The target is the anti-sigma B factor RsbW from unclassified Actinomycetota.

Target sequence: MDDYVKIDIPAKAEFVSLGRLALSGLLRSRGGYSEDALDDLKLALTEACSNSVRHAYDHDEGQVHLEFTVHSDRVTLLIRDEGGGFHEEDDDCPECRGFDGLHLAEGGMGMSIIRAVVDGFDLQKPNGGGTVLILTKHRDL

Starting minibinder: DEVKKLVAEAQDMAKKAKTPEERKELLKLVIEIWEKAKKSGDNNKEILRILRKLAFYAFDIGD

Computed backbone of the complex, before any changes:
């Protein structure tokens, strides 16, 4: 019996907090996750969304697509953007690294944080562009 | 040990970090400590909790 939430937010820093609130509310209502697990997931969500905000949509008013699925033993976060992943500023470009130190967009430090705090990590680059990040955290209560 | 020493250094840096640049340096150190703890297989929950709080501070997350 899975609970599912889909939310689209503007790809802007001030809207990432809505994603965190939705995730927190969903998991608190379902139970099964400690405050430490919630903090881990909030941190991972924040970093994943910040990557999209930094690179994808400076000029296009794009969106970040979030899908939260609560399974019996785990929660899965899907974070997807469609736009800036195809621009010449994709995440492989060293000169395109975020100069805003709070948004570690190049696949080094920001992804290290995400990998450190989640149980499952899958990064996909679909043929049409964009990125899909799939994160998994097991319940710990 | 080395991880605990680095954690203490990061906590001290956090007391002083006020600007975005200073918080960026804190975040670099926090990431380094996380990587070292992961490589050593150190699953100390208290250290991980401290690192989470430092990262939240460095990102200026106000939840």

All structures and binding outcomes here were computed, not measured.

## Design 1: R23Y, K24N and A58W

Of the binder residues changed by R23Y, K24N and A58W, K24 in helix 2 grazed target F99, D100 and G101, while R23 and helix 3's A58 had no consistent contact. Predicted engagement of the target waned. The complex could not be modelled reliably, so contacts offered no explanation. The starting design remained the template, the best so far and the basis for further changes.

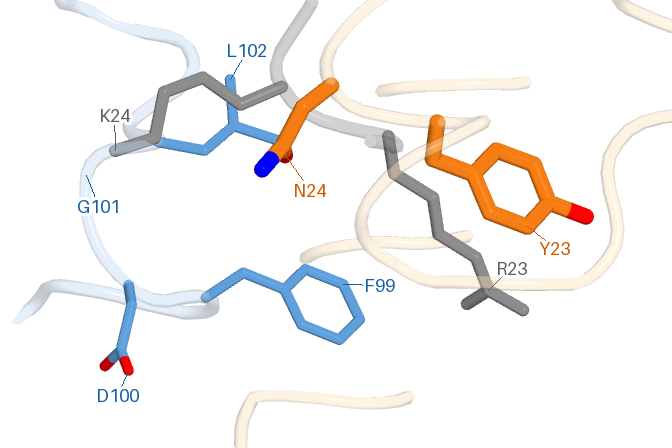
K24N and R23Y near target F99, D100, G101 and L102, with old side chains gray, new ones orange and target residues blue. Here and below, any dashes link polar atoms that lie close in one sampled model; the discussion ignores those that don't recur across predictions.

## Design 2: E35F

E35F replaced a helix 2 glutamate that only brushed target S112. Against the target, this variant was predicted to perform better than the template. The new ring lay against target S112 and A116, while binder K24 reached target M109 and binder R52 reached target L43. A nonpolar group probably covered this small, uncharged patch better than a carboxylate, which is costly to take out of water. E35F was carried forward.

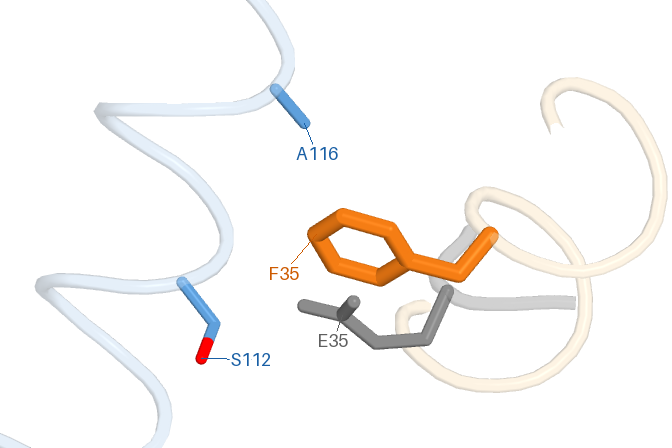
E35F with target S112 and A116.

## Design 3: I31R and I61F

I31R changed a helix 2 residue resting on target M109 and I113, and I61F changed a loop residue lying against target R20 and T46. Under this pair, predicted binding was far worse, and the template stood. No dependable complex emerged. A charge among hydrophobic side chains could have been responsible, as could an ill-fitting ring in the loop.

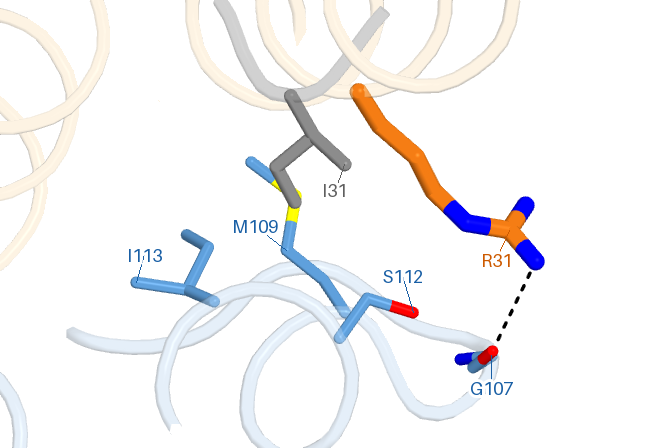
I31R with target G107, M109, S112 and I113.

## Design 4: R52W

R52W replaced the helix 3 arginine that formed salt bridges with target D36 and D40 and touched L43. By prediction, the variant probably bound far less strongly, and it was dropped. Its placement was uncertain, but the likely cost was putting a bulky, neutral ring where a positive charge had complemented the acids.

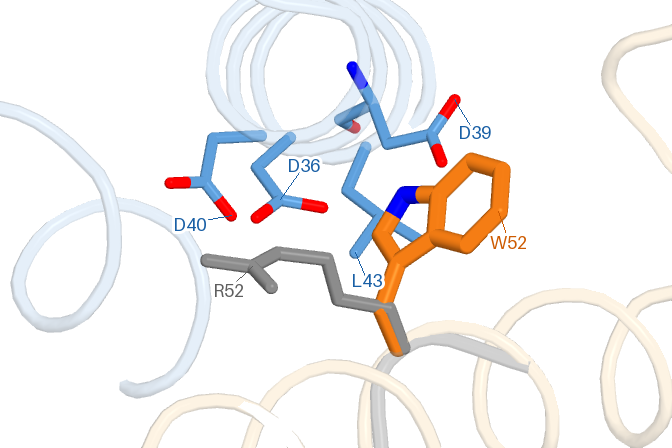
R52W laid onto the earlier design's pose, with target D36, D39, D40 and L43.

## Design 5: F35L, F56A and F59Q

F35L, F56A and F59Q each removed a binder ring. F35 had touched target S112 and A116; in helix 3, F56 had touched target D39, K42 and L43, and F59 target L43, E47 and I113. The combination seemed to leave predicted affinity lower, so the template stayed. There was no trustworthy complex to inspect. Lost cover over target L43 was a plausible cause, though the changes could not be judged separately.

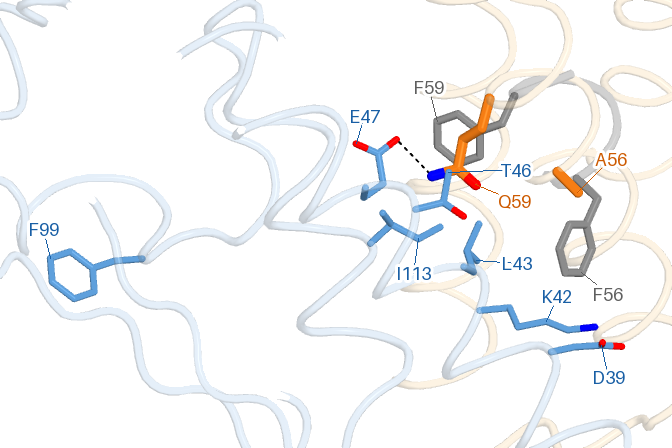
F59Q and F56A with target D39, K42, L43, T46, E47, F99 and I113.

## Design 6: F59H

F59H put a smaller, polar ring where the binder's phenylalanine met target L43, E47 and I113. Predicted engagement persisted essentially unchanged. The histidine sat against target T46 and E47 and hydrogen-bonded to the latter, while target L43 exchanged its contact with binder R52 for one with binder W34. The hydrogen bond may have offset lost hydrophobic contact. The template kept F59.

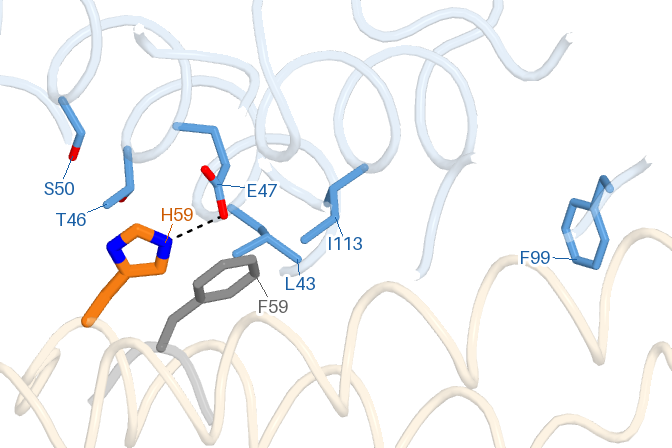
F59H with target L43, T46, E47, S50, F99 and I113.

## Design 7: E32M and F35L

E32M and F35L both fell in helix 2, where E32 had no regular target partner and F35 covered target S112 and A116. In the predictions, this variant outperformed the template. Both new side chains met target F99, and binder K28, W34 and K38 gained contacts with target L104, L43 and A116, respectively. Methionine and leucine probably offered the target's ring a shared hydrophobic surface, although neither could be credited alone. Both entered the template.

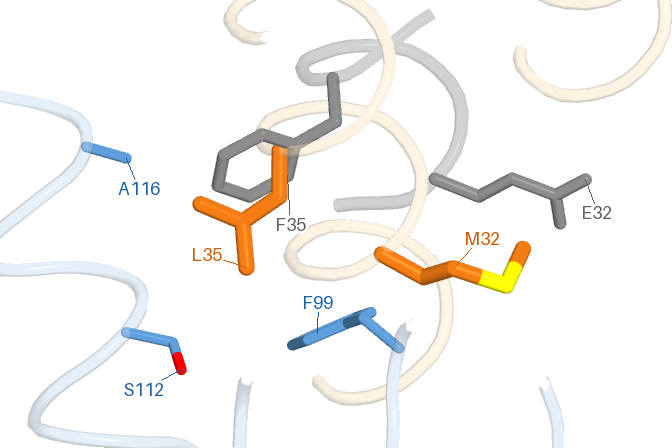
F35L and E32M with target F99, S112 and A116.

## Design 8: K28H

K28H changed a helix 2 lysine that lay along target L104 and M109. Under this change, computed binding was about the same. Histidine retained only the contact with target M109, suggesting that reaching L104 counted for little. The template kept its lysine.

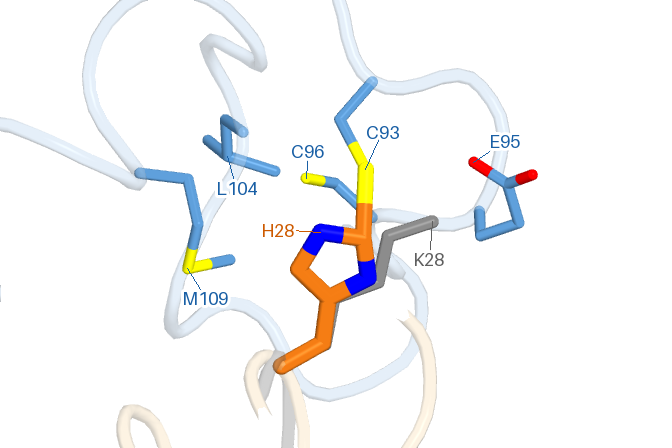
K28H with target C93, E95, C96, L104 and M109.

## Design 9: L6K

L6K placed a charge in helix 1, at a leucine with no lasting target contact. The variant was expected to bind about as strongly as the template, and was not adopted. The lysine found no partner either, and binder K28 lost touch with target L104. Position 6 was presumably too far from the interface to matter much.

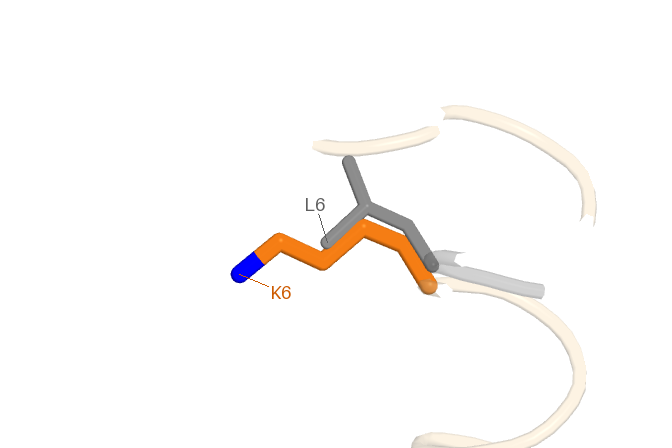
L6K, with no target residue close enough to be drawn.

## Design 10: K38Y

K38Y replaced a helix 2 lysine that hydrogen-bonded to the backbone of target R115 and leaned on A116. It appeared to leave computed affinity far lower, so K38 stayed. The variant could not be placed with confidence. A flexible lysine suits the exposed carbonyls near a helix end, and a rigid tyrosine probably could not reproduce that geometry or charge.

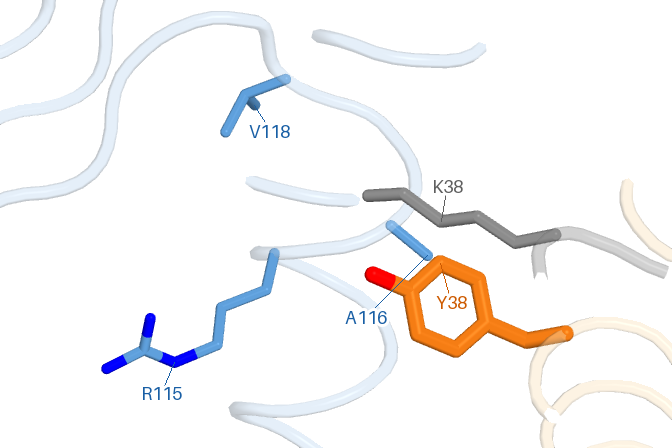
K38Y with target R115, A116 and V118.

## Design 11: K24N and A55E

K24N removed a lysine that in this template formed a salt bridge with target E106, and A55E replaced a helix 3 alanine set against target L43. Predicted engagement fell sharply, and neither change was kept. The binding arrangement was unresolved. Either the lost ion pair or a carboxylate pressed against leucine could have done the damage.

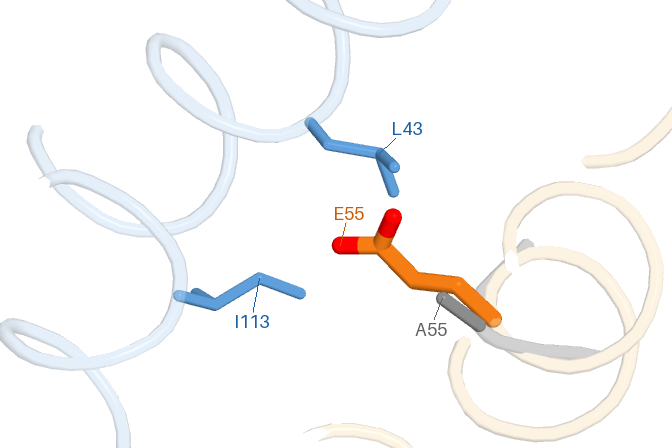
A55E laid onto the earlier design's pose, with target L43 and I113.

## Design 12: F56K

F56K replaced the helix 3 ring spanning target D39, K42 and L43. Against the target, the modelled variant performed worse than the template and was set aside. The lysine still touched target L43 and formed a salt bridge with D39, and binder D63 gained a backbone hydrogen bond with target K42. However, binder R49 and R52 lost packing against target D36 and L43, respectively. The new polar bonds apparently did not repay the loss of a broad aromatic face.

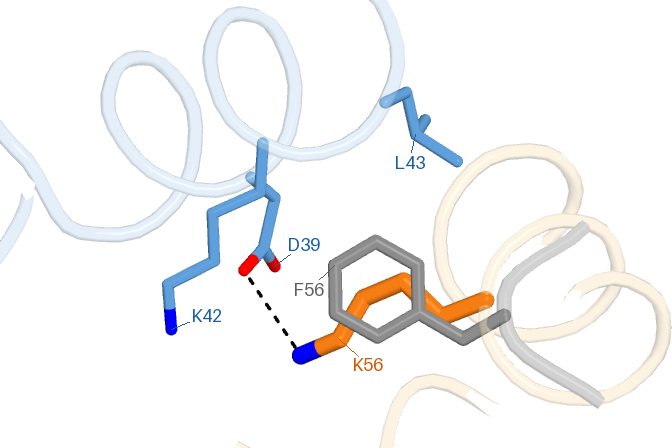
F56K with target D39, K42 and L43.

## Design 13: L35W, F56K and I61S

L35W enlarged the residue touching target F99, F56K replaced the ring over target D39, K42 and L43, and I61S shortened the residue against target R20 and T46. Under these changes, predicted binding was far worse, and the template held. No reliable complex was obtained. The drop exceeded that for F56K alone, suggesting an added cost from bulk at 35, lost hydrophobic contact at 61, or both.

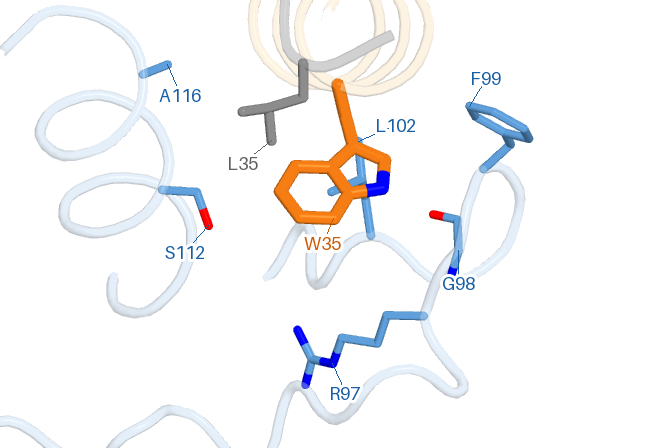
L35W with target R97, G98, F99, L102, S112 and A116.

## Design 14: R52K

R52K substituted lysine for the arginine that bridged target D36 and D40 and touched L43. The variant was predicted to bind much less strongly, so R52 stayed. Lysine kept only the salt bridge to target D40, and the binder shifted. Its L35 reached target M109, but its K28, K38 and R49 lost packing against target M109, A116 and D36, respectively. Charge alone seemed insufficient: arginine's broad guanidinium group probably held the binder in register by spanning both aspartates.

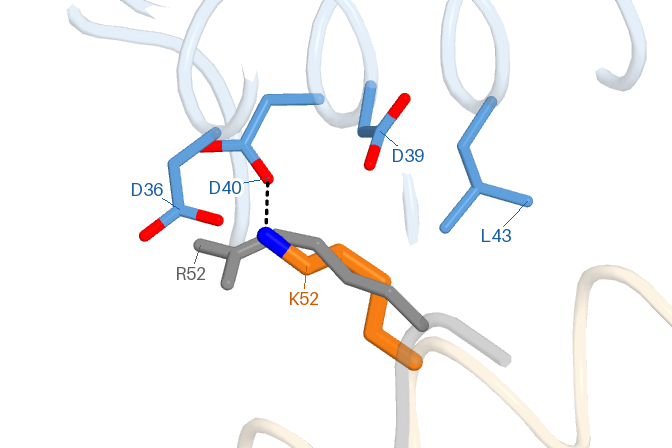
R52K with target D36, D39, D40 and L43.

## Design 15: F59Y and D63N

F59Y added a hydroxyl to the ring against target L43, T46 and E47, and D63N neutralized the terminal side chain paired with target R20. Together they seemed to leave predicted affinity where it was, and the template was unchanged. Tyrosine touched target L43 and T46 and hydrogen-bonded to E47, while asparagine scarcely reached R20. Binder L35 gained target S112, and binder K28 lost target L104. Either the salt bridge mattered little or the gains compensated for it.

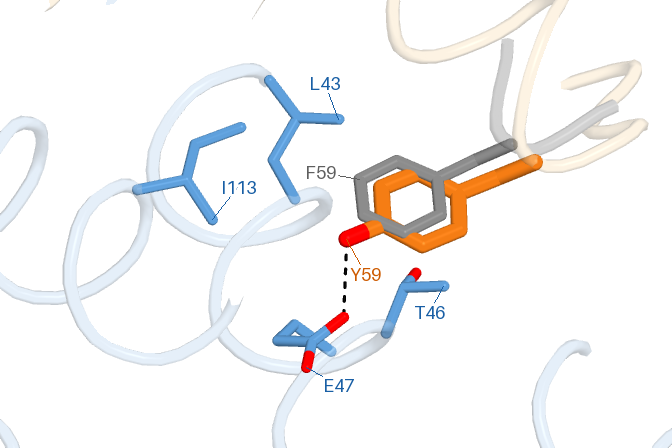
F59Y with target L43, T46, E47 and I113.

## Design 16: I61K

I61K changed the loop isoleucine nestled against target R20 and T46. Predicted engagement waned greatly, and I61 was retained. Modelling gave no convincing complex, but lysine would have traded a branched hydrophobic contact for a positive charge beside the target's arginine, a likely source of repulsion.

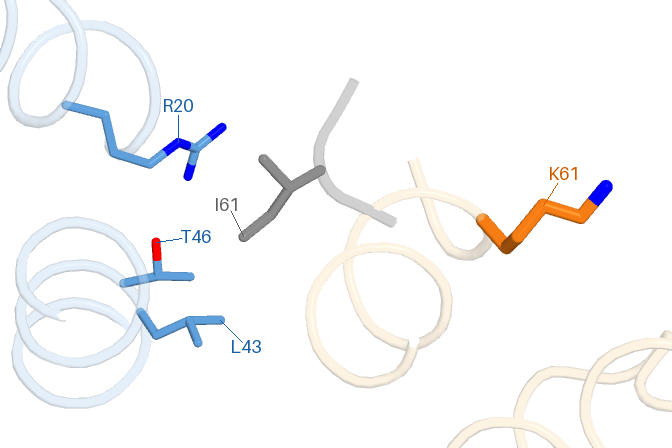
I61K laid onto the earlier design's pose, with target R20, L43 and T46.

## Design 17: A55E

A55E, this time alone, replaced the alanine facing target L43. The variant performed far worse than the template in the predictions and was discarded. Its position on the target was again uncertain. This change was thus enough to account for design 11, probably because a longer, charged side chain could neither fit nor stay hydrated against the leucine.

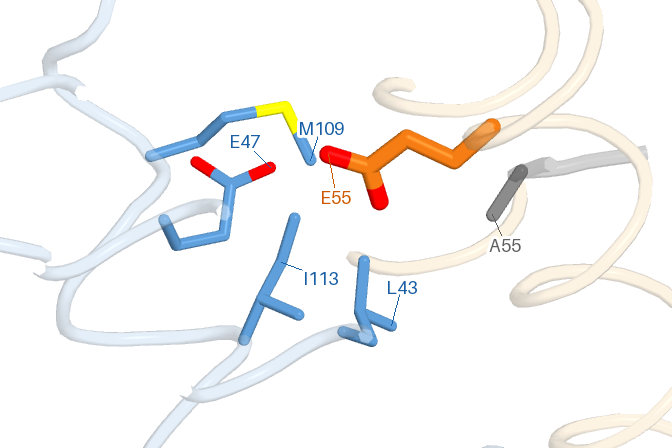
A55E with target L43, E47, M109 and I113.

## Design 18: I31A, W34M and A37M

I31A, W34M and A37M all lay in helix 2. Binder I31 had touched target F99, M109 and I113, binder W34 had covered target L43, I113, A116 and V117, and binder A37 had no stable target contact. Under these changes, predicted binding was far better, and the variant became the template.

The new A31 met target S112 and I113, M34 met target V117, and M37 still had no partner. Binder L27 and L35 gained target I113 and R115, respectively, and binder K38 added a hydrogen bond to the backbone of target V118. Binder K28 left target L104 and M109. Smaller side chains at 31 and 34 may have let the helices settle together differently, but no change was tested alone.

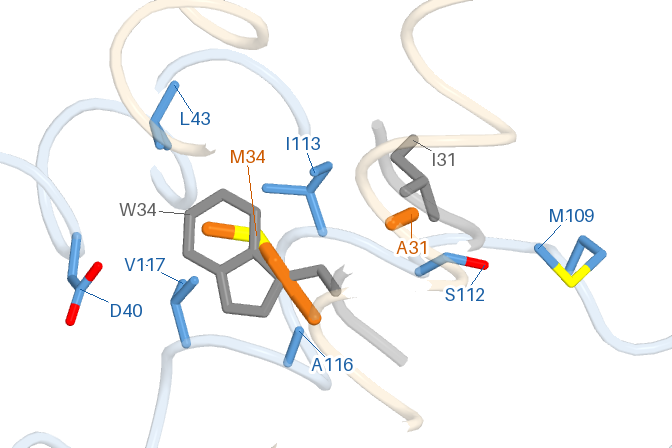
W34M and I31A with target D40, L43, M109, S112, I113, A116 and V117.

## Design 19: K24R, K28H and L29Y

K24R, K28H and L29Y changed helix 2 residues that had no persistent target contact in this template. By prediction, the variant probably bound about as strongly, and it was not taken up. Binder H28 and Y29 stayed off the target. Binder R24 formed a salt bridge with target E47 but came close to target R54, and binder D63 lost its bridge to target R20. The electrostatic gains and losses may have cancelled.

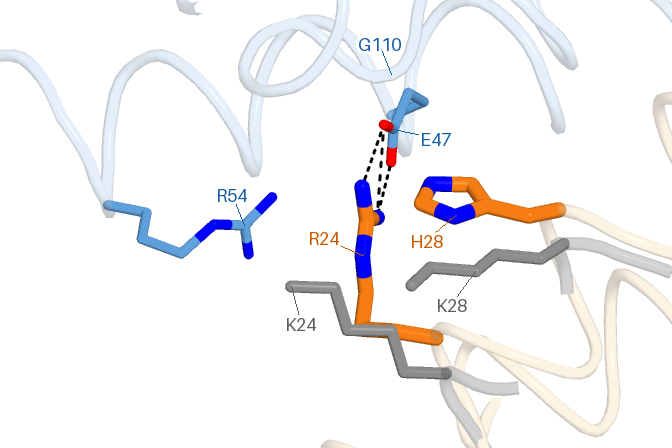
K28H and K24R with target E47, R54 and G110.

## What the target wants from a binder

The best design overall was design 18, carrying I31A, E32M, W34M, E35L and A37M. It was predicted to bind far better than the start, with a confidently modelled interface.

Final sequence: DEVKKLVAEAQDMAKKAKTPEERKELLKLVAMIMLKMKKSGDNNKEILRILRKLAFYAFDIGD

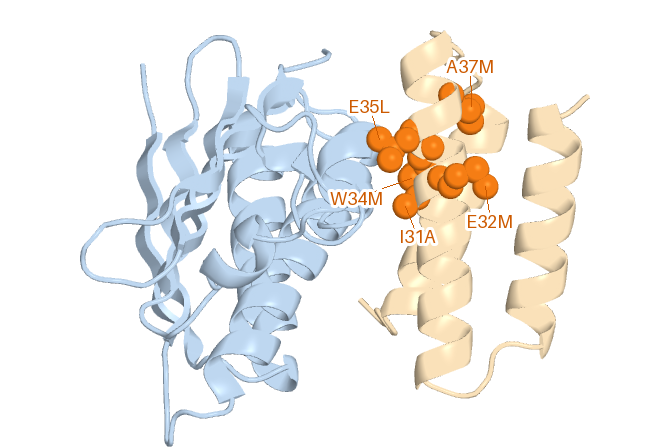
The whole final complex, with the target pale blue, the binder pale orange and side chains that differ from the start as orange spheres.

On binder helix 3, the predictions favored positive charge toward the target's acids and nonpolar cover over its L43. That meant arginine at 52 across target D36 and D40, supported by binder R49, with a small alanine at 55 and phenylalanine at 56. Position 59 accepted phenylalanine or a polar ring able to hydrogen-bond to target E47. In the following loop, isoleucine at 61 suited target R20 and T46, whereas the salt bridge from binder D63 appeared replaceable.

On helix 2, they favored small to medium nonpolar side chains along target S112 to V117: binder L27, A31, M34 and L35, with lysine at 38 bonding to the target backbone. Binder M32 and M37 arrived with other changes and made no consistent contact in the final complex, so their own value remained unknown.

The predictions argued against glutamate at 55, lysine at 56 or 61, tyrosine at 38, and tryptophan or even lysine at 52. A new salt bridge did not ensure a predicted gain when it cost hydrophobic packing or brought like charges together.